User: The target is the protein component of ribonuclease P from Psychroflexus: MAKQTIYKTERLKSRKAIDRLFSQRQFNKAFPLKLQYEITTNTHHQFAVVVPKRLHKHAVDRNKIKRQIREAFRLQKHELQQKVHFNMMFIYTSPQQLQFEQIFKAVKRHISFLNQLKS

The starting minibinder is: NKEALIEIIRKLLKFLKKLPKKEVIRMAMKIAENGSIEDLEIYFLAYGQMVADDDVSEEEKEEFEDDVDEFVELLEGMSKEEILEAFKEVENE

In silico complex, binder last:
């Protein structure tokens, strides 16, 4: 029985983790999402979602896109491996509001990528 | 305009209040040297979201995101050296 709830412990909230994501520069691209990631010694996965204001000026639109990315991940996170755990930052890279199906497919491609990584 | 960039950097760091200012500046300078203007935008937005999850009003979040947008616009007209000098000046305060 897959657990699809997003728990508070799954939110990326550490300054040092954010700094490592930017210093390590490990990423994957699957339009319309860029994923920055790191392999960790944590006991669970953590993630964040960022939608740049430069691309989407209205807060309502950015919040909708963030919700779509979180929902796409929520529905598929049970497929993510548990042998290693990741810190992840999903970044929206399109100036257009794309359909949920496109976001869902991008998240699927990122999860497939992460599952191929071994410690 | 370097002076405008210095002022907007000060505003961003004020919002990020409890973070160690010098460490944030040094990481931002590394990103400026090795990355893109988009990387700096994302970096500050990620920090803002980390802080905003605690006790920040929607209006304060929007103000911070406006400050990040102004920051990015200023960067687009500046050389890497000018950007690094602005960060260094704030670091030395």
């Amino acid at each position: 029985m897959a657990k699809q709830t997003i728990y508070k412990t799954e939110r990326l909230k550490s300054r040092k983790a954010i700094d490592r994501l930017f210093s390590q520069r490990q990423f994957n691209k699957a339009f319309p999402l860029k994923l920055q990631y790191e392999i960790t010694t944590n006991t669970h996965h953590q993630f964040a979602v960022v939608v740049p204001k430069r691309l989407h000026k209205h807060a309502v639109d950015r919040n909708k896109i963030k919700r779509q990315i979180r929902e796409a991940f929520r529905l598929q996170k049970h497929e993510l491996q548990q042998k290693v755990h990741f810190n992840m930052m999903f970044i929206y890279t399109s100036p257009q509001q794309l359909q949920f199906e496109q976001i869902f497919k991008a998240v699927k491609r990122h999860i497939s990528f992460l599952n191929q990584l071994k410690s | 305009n370097k002076e405008a960039l210095i002022e907007i950097i000060r505003k961003l760091l004020k919002f990020l209040k409890k973070l160690p200012k010098k460490e944030v500046i040094r990481m931002a300078m590394k990103i400026a040297e090795n990355g893109s203007i988009e990387d700096l935008e994302i970096y500050f937005l990620a920090y803002g979201q980390m802080v905003a999850d605690d006790d920040v009003s929607e209006e304060e979040k929007e103000e911070f995101e406006d400050d990040v947008d102004e920051f990015v616009e200023l960067l687009e007209g500046m050389s890497k050296e000018e950007i690094l000098e602005a960060f260094k000046e704030v670091e030395n305060e």

How does it sit?

Reply: The structures and binding effects here come from modelling and scoring interfaces, not from measurement. Binder helix 3 lies across a hydrophobic patch formed by target Ile18, Phe22, Val50, Met89 and Ile91. Helix 2 flanks it, and acidic residues on helix 4 pair with target Lys53 and Arg62. Each candidate mutates the template, meaning the best binder so far.

User: What does p.Pro20Gln + p.Tyr43Asp do?

Reply: Loop residue Pro20 touches target Arg15, while Tyr43 rests on target Ile18 and Phe22 and hydrogen-bonds to Asp19. Predicted affinity falls sharply. The model finds no reliable placement. Replacing an aromatic ring with a carboxylate beside target Asp19 plausibly hurts, though neither mutation is isolated.

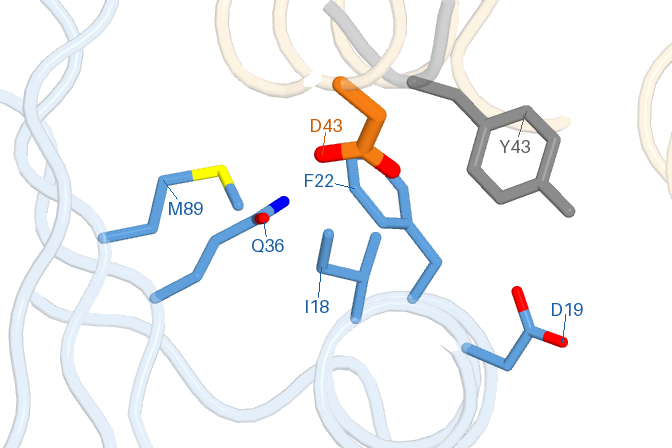
The p.Tyr43Asp variant is overlaid on the template's pose, with the old side chain gray, the new orange, and target residues including Ile18, Asp19 and Phe22 blue. Dashes in these pictures mark polar contacts in a single prediction; the text follows the consensus of the predictions, so the two can differ.

User: And p.Gln49Asp?

Reply: Gln49, on helix 3, hydrogen-bonds to target Lys66 and the Val49 backbone. The candidate scores level with the template. Aspartate only grazes the target, so those bonds appear dispensable.

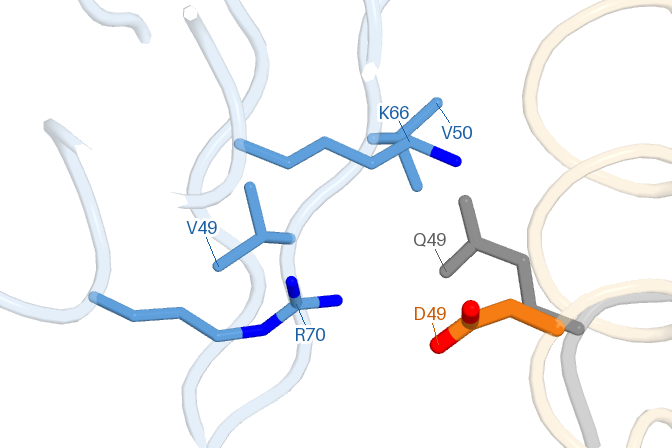
Here p.Gln49Asp appears with target Val49, Lys66 and Arg70.

User: What about p.Glu62Arg?

Reply: Binder Glu62 forms salt bridges with target Lys53 and Arg62. Predicted affinity holds steady. Both bridges disappear, perhaps offset by a new one between binder Asp53 and target Lys13.

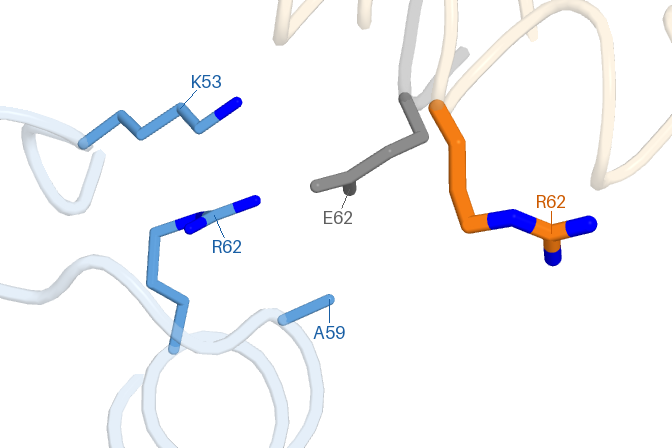
Target Lys53, Ala59 and Arg62 are drawn around p.Glu62Arg.

User: How does p.Gln49Phe fare?

Reply: This removes glutamine's hydrogen bonds to target Val49 and Lys66. The calculation has no clear preference. The ring lies against target Val50 and Lys66, possibly trading polar contacts for packing.

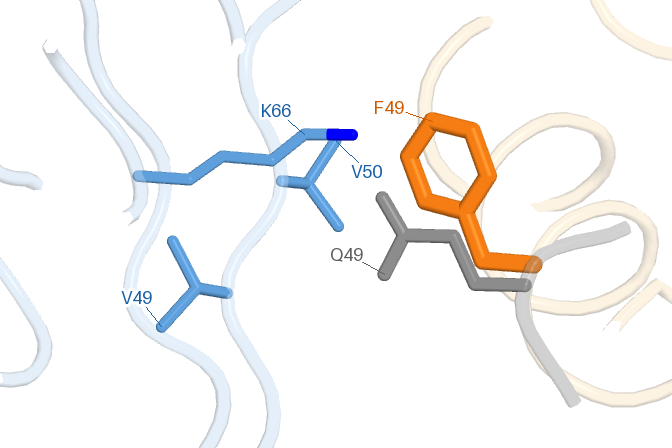
This view shows p.Gln49Phe with target Val49, Val50 and Lys66.

User: What about p.Ile42Thr + p.Asp69Asn?

Reply: Ile42, on helix 3, contacts target Phe22, Val50 and Ile91; Asp69, on helix 4, brushes target Arg54 and Lys57. The pair is favored by the calculation and becomes the template. Thr42 retains target Phe22 and Ile91, while Asn69 meets target Lys53 and Arg54, hydrogen-bonding to the latter's backbone. An amide can donate a hydrogen bond where a carboxylate cannot, which may help, but either mutation could be responsible.

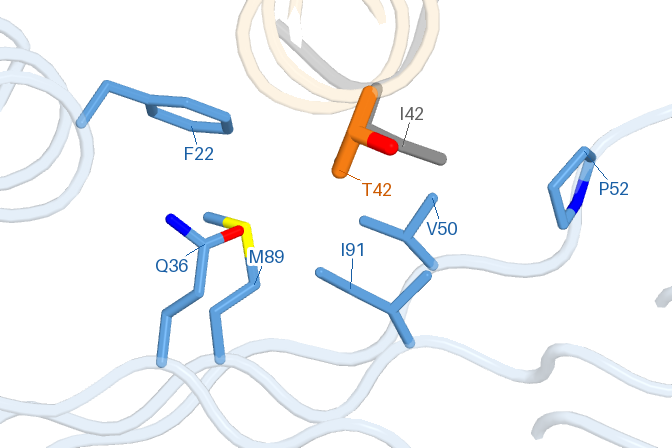
Target Phe22, Val50 and Ile91 surround p.Ile42Thr.

User: And p.Pro20Trp + p.Glu41Tyr?

Reply: Pro20 touches target Arg15; Glu41, on helix 3, contacts target Pro52 and forms a salt bridge with Arg54. The candidate scores far below the template. Both rings keep those neighbors, but the bridge goes, and binder Gln49 and Met50 shift their contacts. Lost charge pairing or a disturbed loop could explain it.

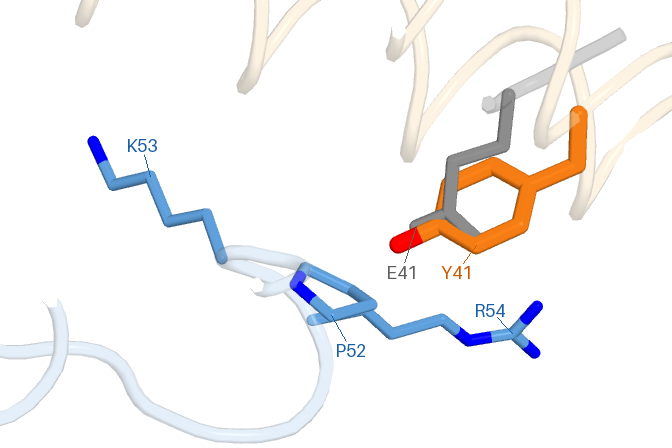
Here p.Glu41Tyr sits beside target Pro52, Lys53 and Arg54.

User: What does p.Glu65Leu do?

Reply: In this template, Glu65 on helix 4 leans on target Lys53. Predicted affinity rises, and the mutation is carried forward. Leucine touches the same lysine and may suit its aliphatic stem better, though no added contact explains the gain.

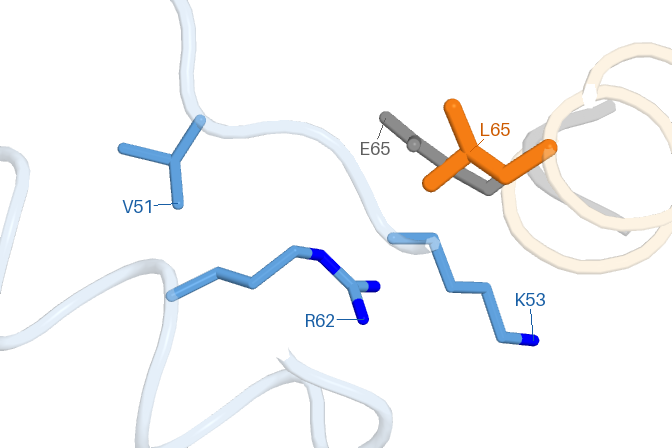
Target Val51, Lys53 and Arg62 accompany p.Glu65Leu.

User: And p.Ser36Thr?

Reply: Ser36 occupies a loop without lasting target contact. The candidate scores about the same. Threonine likewise stays clear of the target.

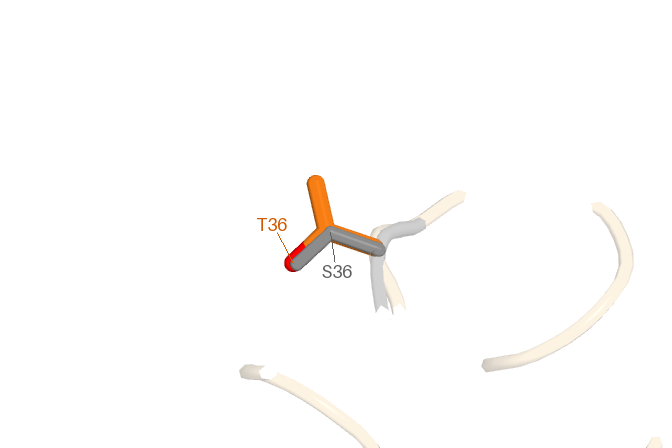
No target residue is near enough to draw with p.Ser36Thr.

User: How about p.Lys30Glu?

Reply: Lys30, on helix 2, has no consistent target partner. Predicted affinity is essentially unchanged. Glutamate just skims target Ser23, probably too peripheral for its charge to matter.

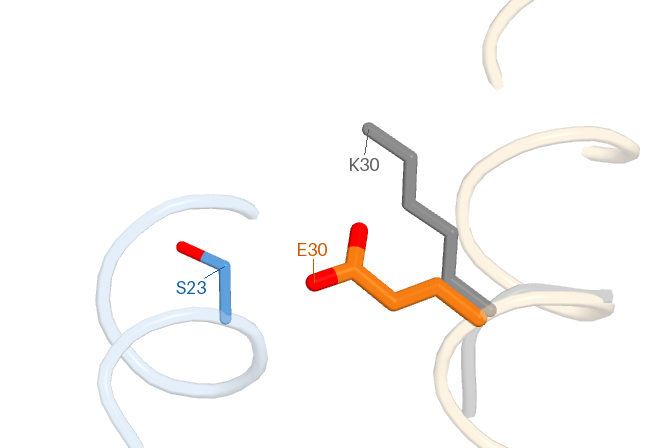
This view shows p.Lys30Glu with target Ser23.

User: What about p.Ala46Pro?

Reply: Ala46, within helix 3, nestles against target Ile18 and Met89. By the model, this candidate is much less likely to bind. Proline keeps both contacts and adds target Val50, but binder Gln49 loses its bond to the target backbone and Met50 leaves target Arg15. Lacking an amide hydrogen, proline probably distorts the helix.

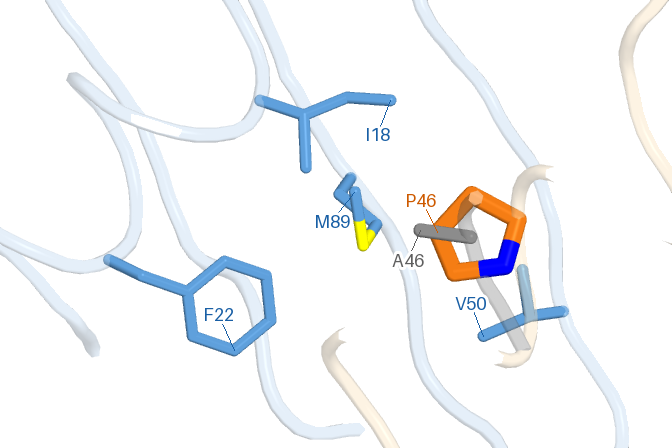
Target Ile18, Val50 and Met89 surround p.Ala46Pro.

User: And p.Ile31Glu?

Reply: Ile31, on helix 2, touches target Phe22. The calculation rates the two designs alike. Glutamate keeps that contact and pairs with target Arg25, but binder Asn34 loses its backbone hydrogen bond to that arginine, perhaps cancelling any benefit.

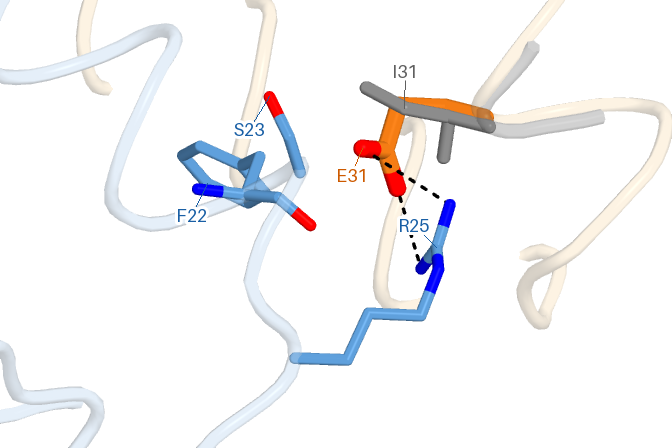
Here p.Ile31Glu appears with target Phe22, Ser23 and Arg25.

User: How does p.Tyr43Arg + p.Gln49Arg fare?

Reply: Tyr43 engages target Ile18, Asp19 and Phe22; Gln49 bonds to target Val49 and Lys66. The candidate is expected to be a much weaker binder. Arg43 pairs with target Asp19 but loses Ile18, while Arg49 bonds to the target's Leu12 backbone and approaches its Arg11. Poorer packing and charge repulsion may both contribute.

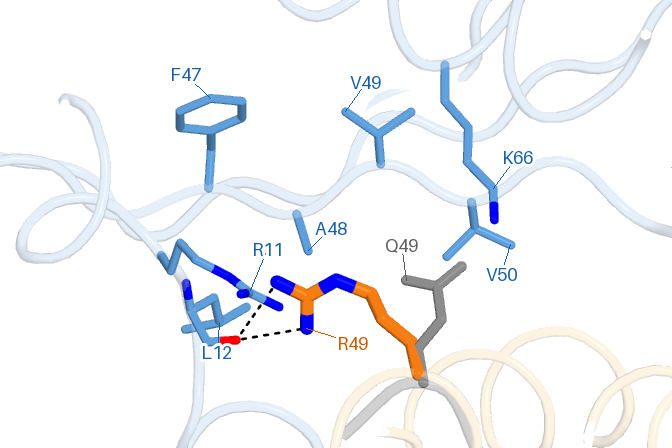
Target Arg11, Leu12, Ala48 and Lys66 are drawn around p.Gln49Arg.

User: What does p.Tyr47Leu do?

Reply: Tyr47, on helix 3, lies against target Arg15 and Ile18 and hydrogen-bonds to Asp19. The candidate scores above the template and replaces it. Leucine preserves the packing without the hydrogen bond, while binder Glu23, Met27 and Tyr43 gain packing against target Arg15, Phe22 and Asp19, respectively. The smaller side chain may let its neighbors settle closer.

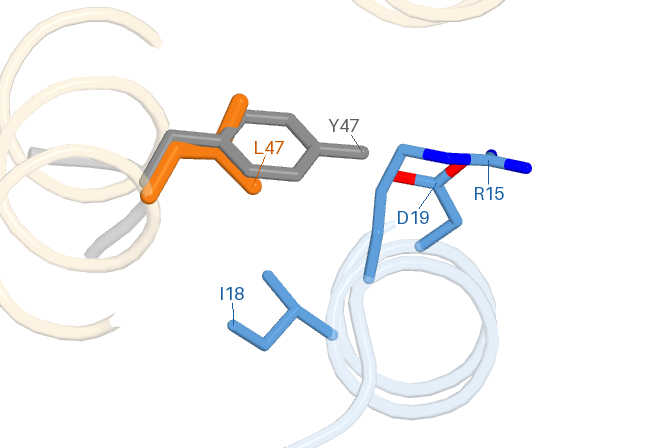
Here p.Tyr47Leu sits beside target Arg15, Ile18 and Asp19.

User: And p.Glu38Lys?

Reply: Glu38, on helix 3, only brushes target Arg54. Predicted affinity stays about level. Lysine's contact is equally marginal, which may be why the charge reversal is tolerated.

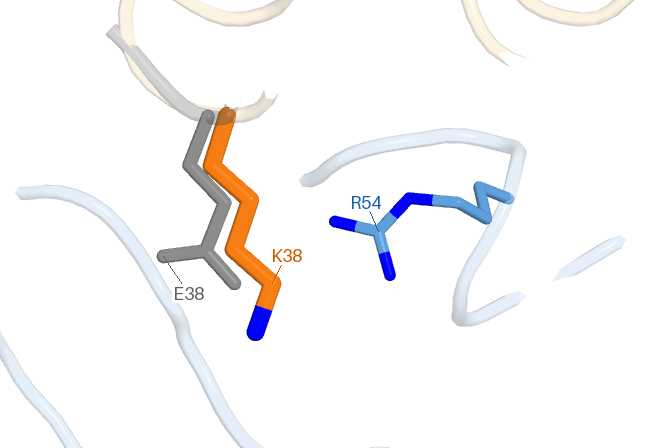
Target Arg54 is shown with p.Glu38Lys.

User: What about p.Lys30Glu on this template?

Reply: Lys30 now grazes target Ser23. The calculation is again indifferent. Glutamate grazes the same serine, consistent with a position on the rim.

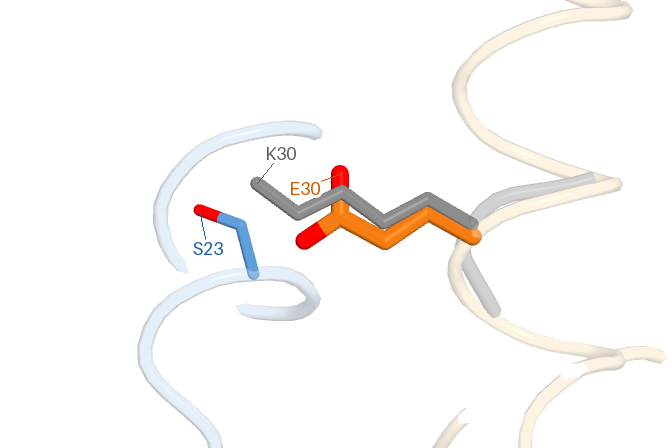
Target Ser23 appears beside p.Lys30Glu.

User: And p.Glu23Asp?

Reply: Glu23, on helix 2, rests against target Arg15. The candidate scores on a par with the template. Aspartate keeps the contact and adds a salt bridge there, perhaps worth little once both charges shed water.

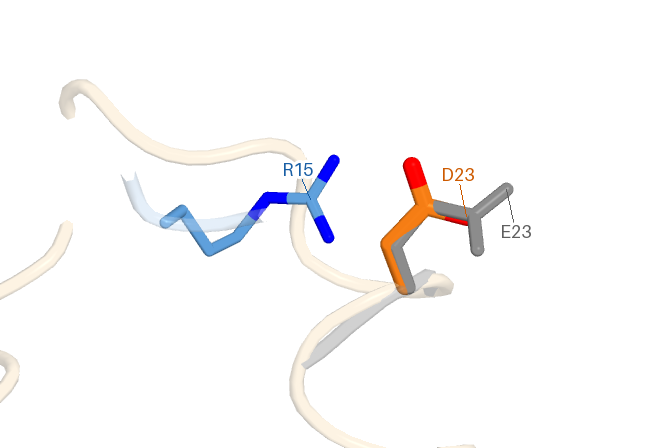
This view shows p.Glu23Asp with target Arg15.

User: Which design comes out best, and what does this target want?

Reply: The best carries p.Ile42Thr + p.Tyr47Leu + p.Glu65Leu + p.Asp69Asn and scores far above the start, with a confidently predicted interface: NKEALIEIIRKLLKFLKKLPKKEVIRMAMKIAENGSIEDLETYFLALGQMVADDDVSEEEKEEFLDDVNEFVELLEGMSKEEILEAFKEVENE

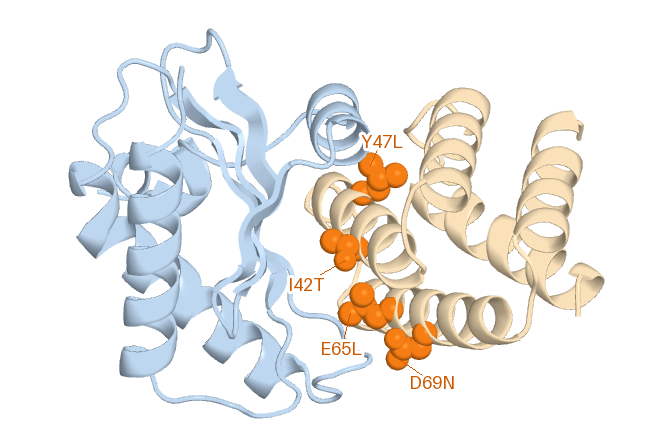
The whole final complex shows the target pale blue, the binder pale orange, and side chains changed from the start as orange spheres.

The predictions favor an intact helix 3 presenting uncharged side chains to the target's hydrophobic patch. On the binder, that means compact Thr42 and Ala46, aromatic Tyr43 bonding to target Asp19, and nonpolar Leu45, Leu47 and Met50, with leucine preferred over tyrosine at 47.

Near target Lys53 and Arg54, they favor a mixture: the binder keeps acidic Glu41 and Asp66, with leucine at 65 and an amide at 69, the last assessed only alongside Thr42. Extra salt bridges do not reliably raise predicted affinity, and binder positions 23, 30, 31, 36, 38, 49 and 62 tolerate the single mutations tried.

The predictions argue against proline at 46. Less certainly, because the mutations come in pairs, they also disfavor charged residues at 43, arginine at 49, and replacing Pro20 or Glu41.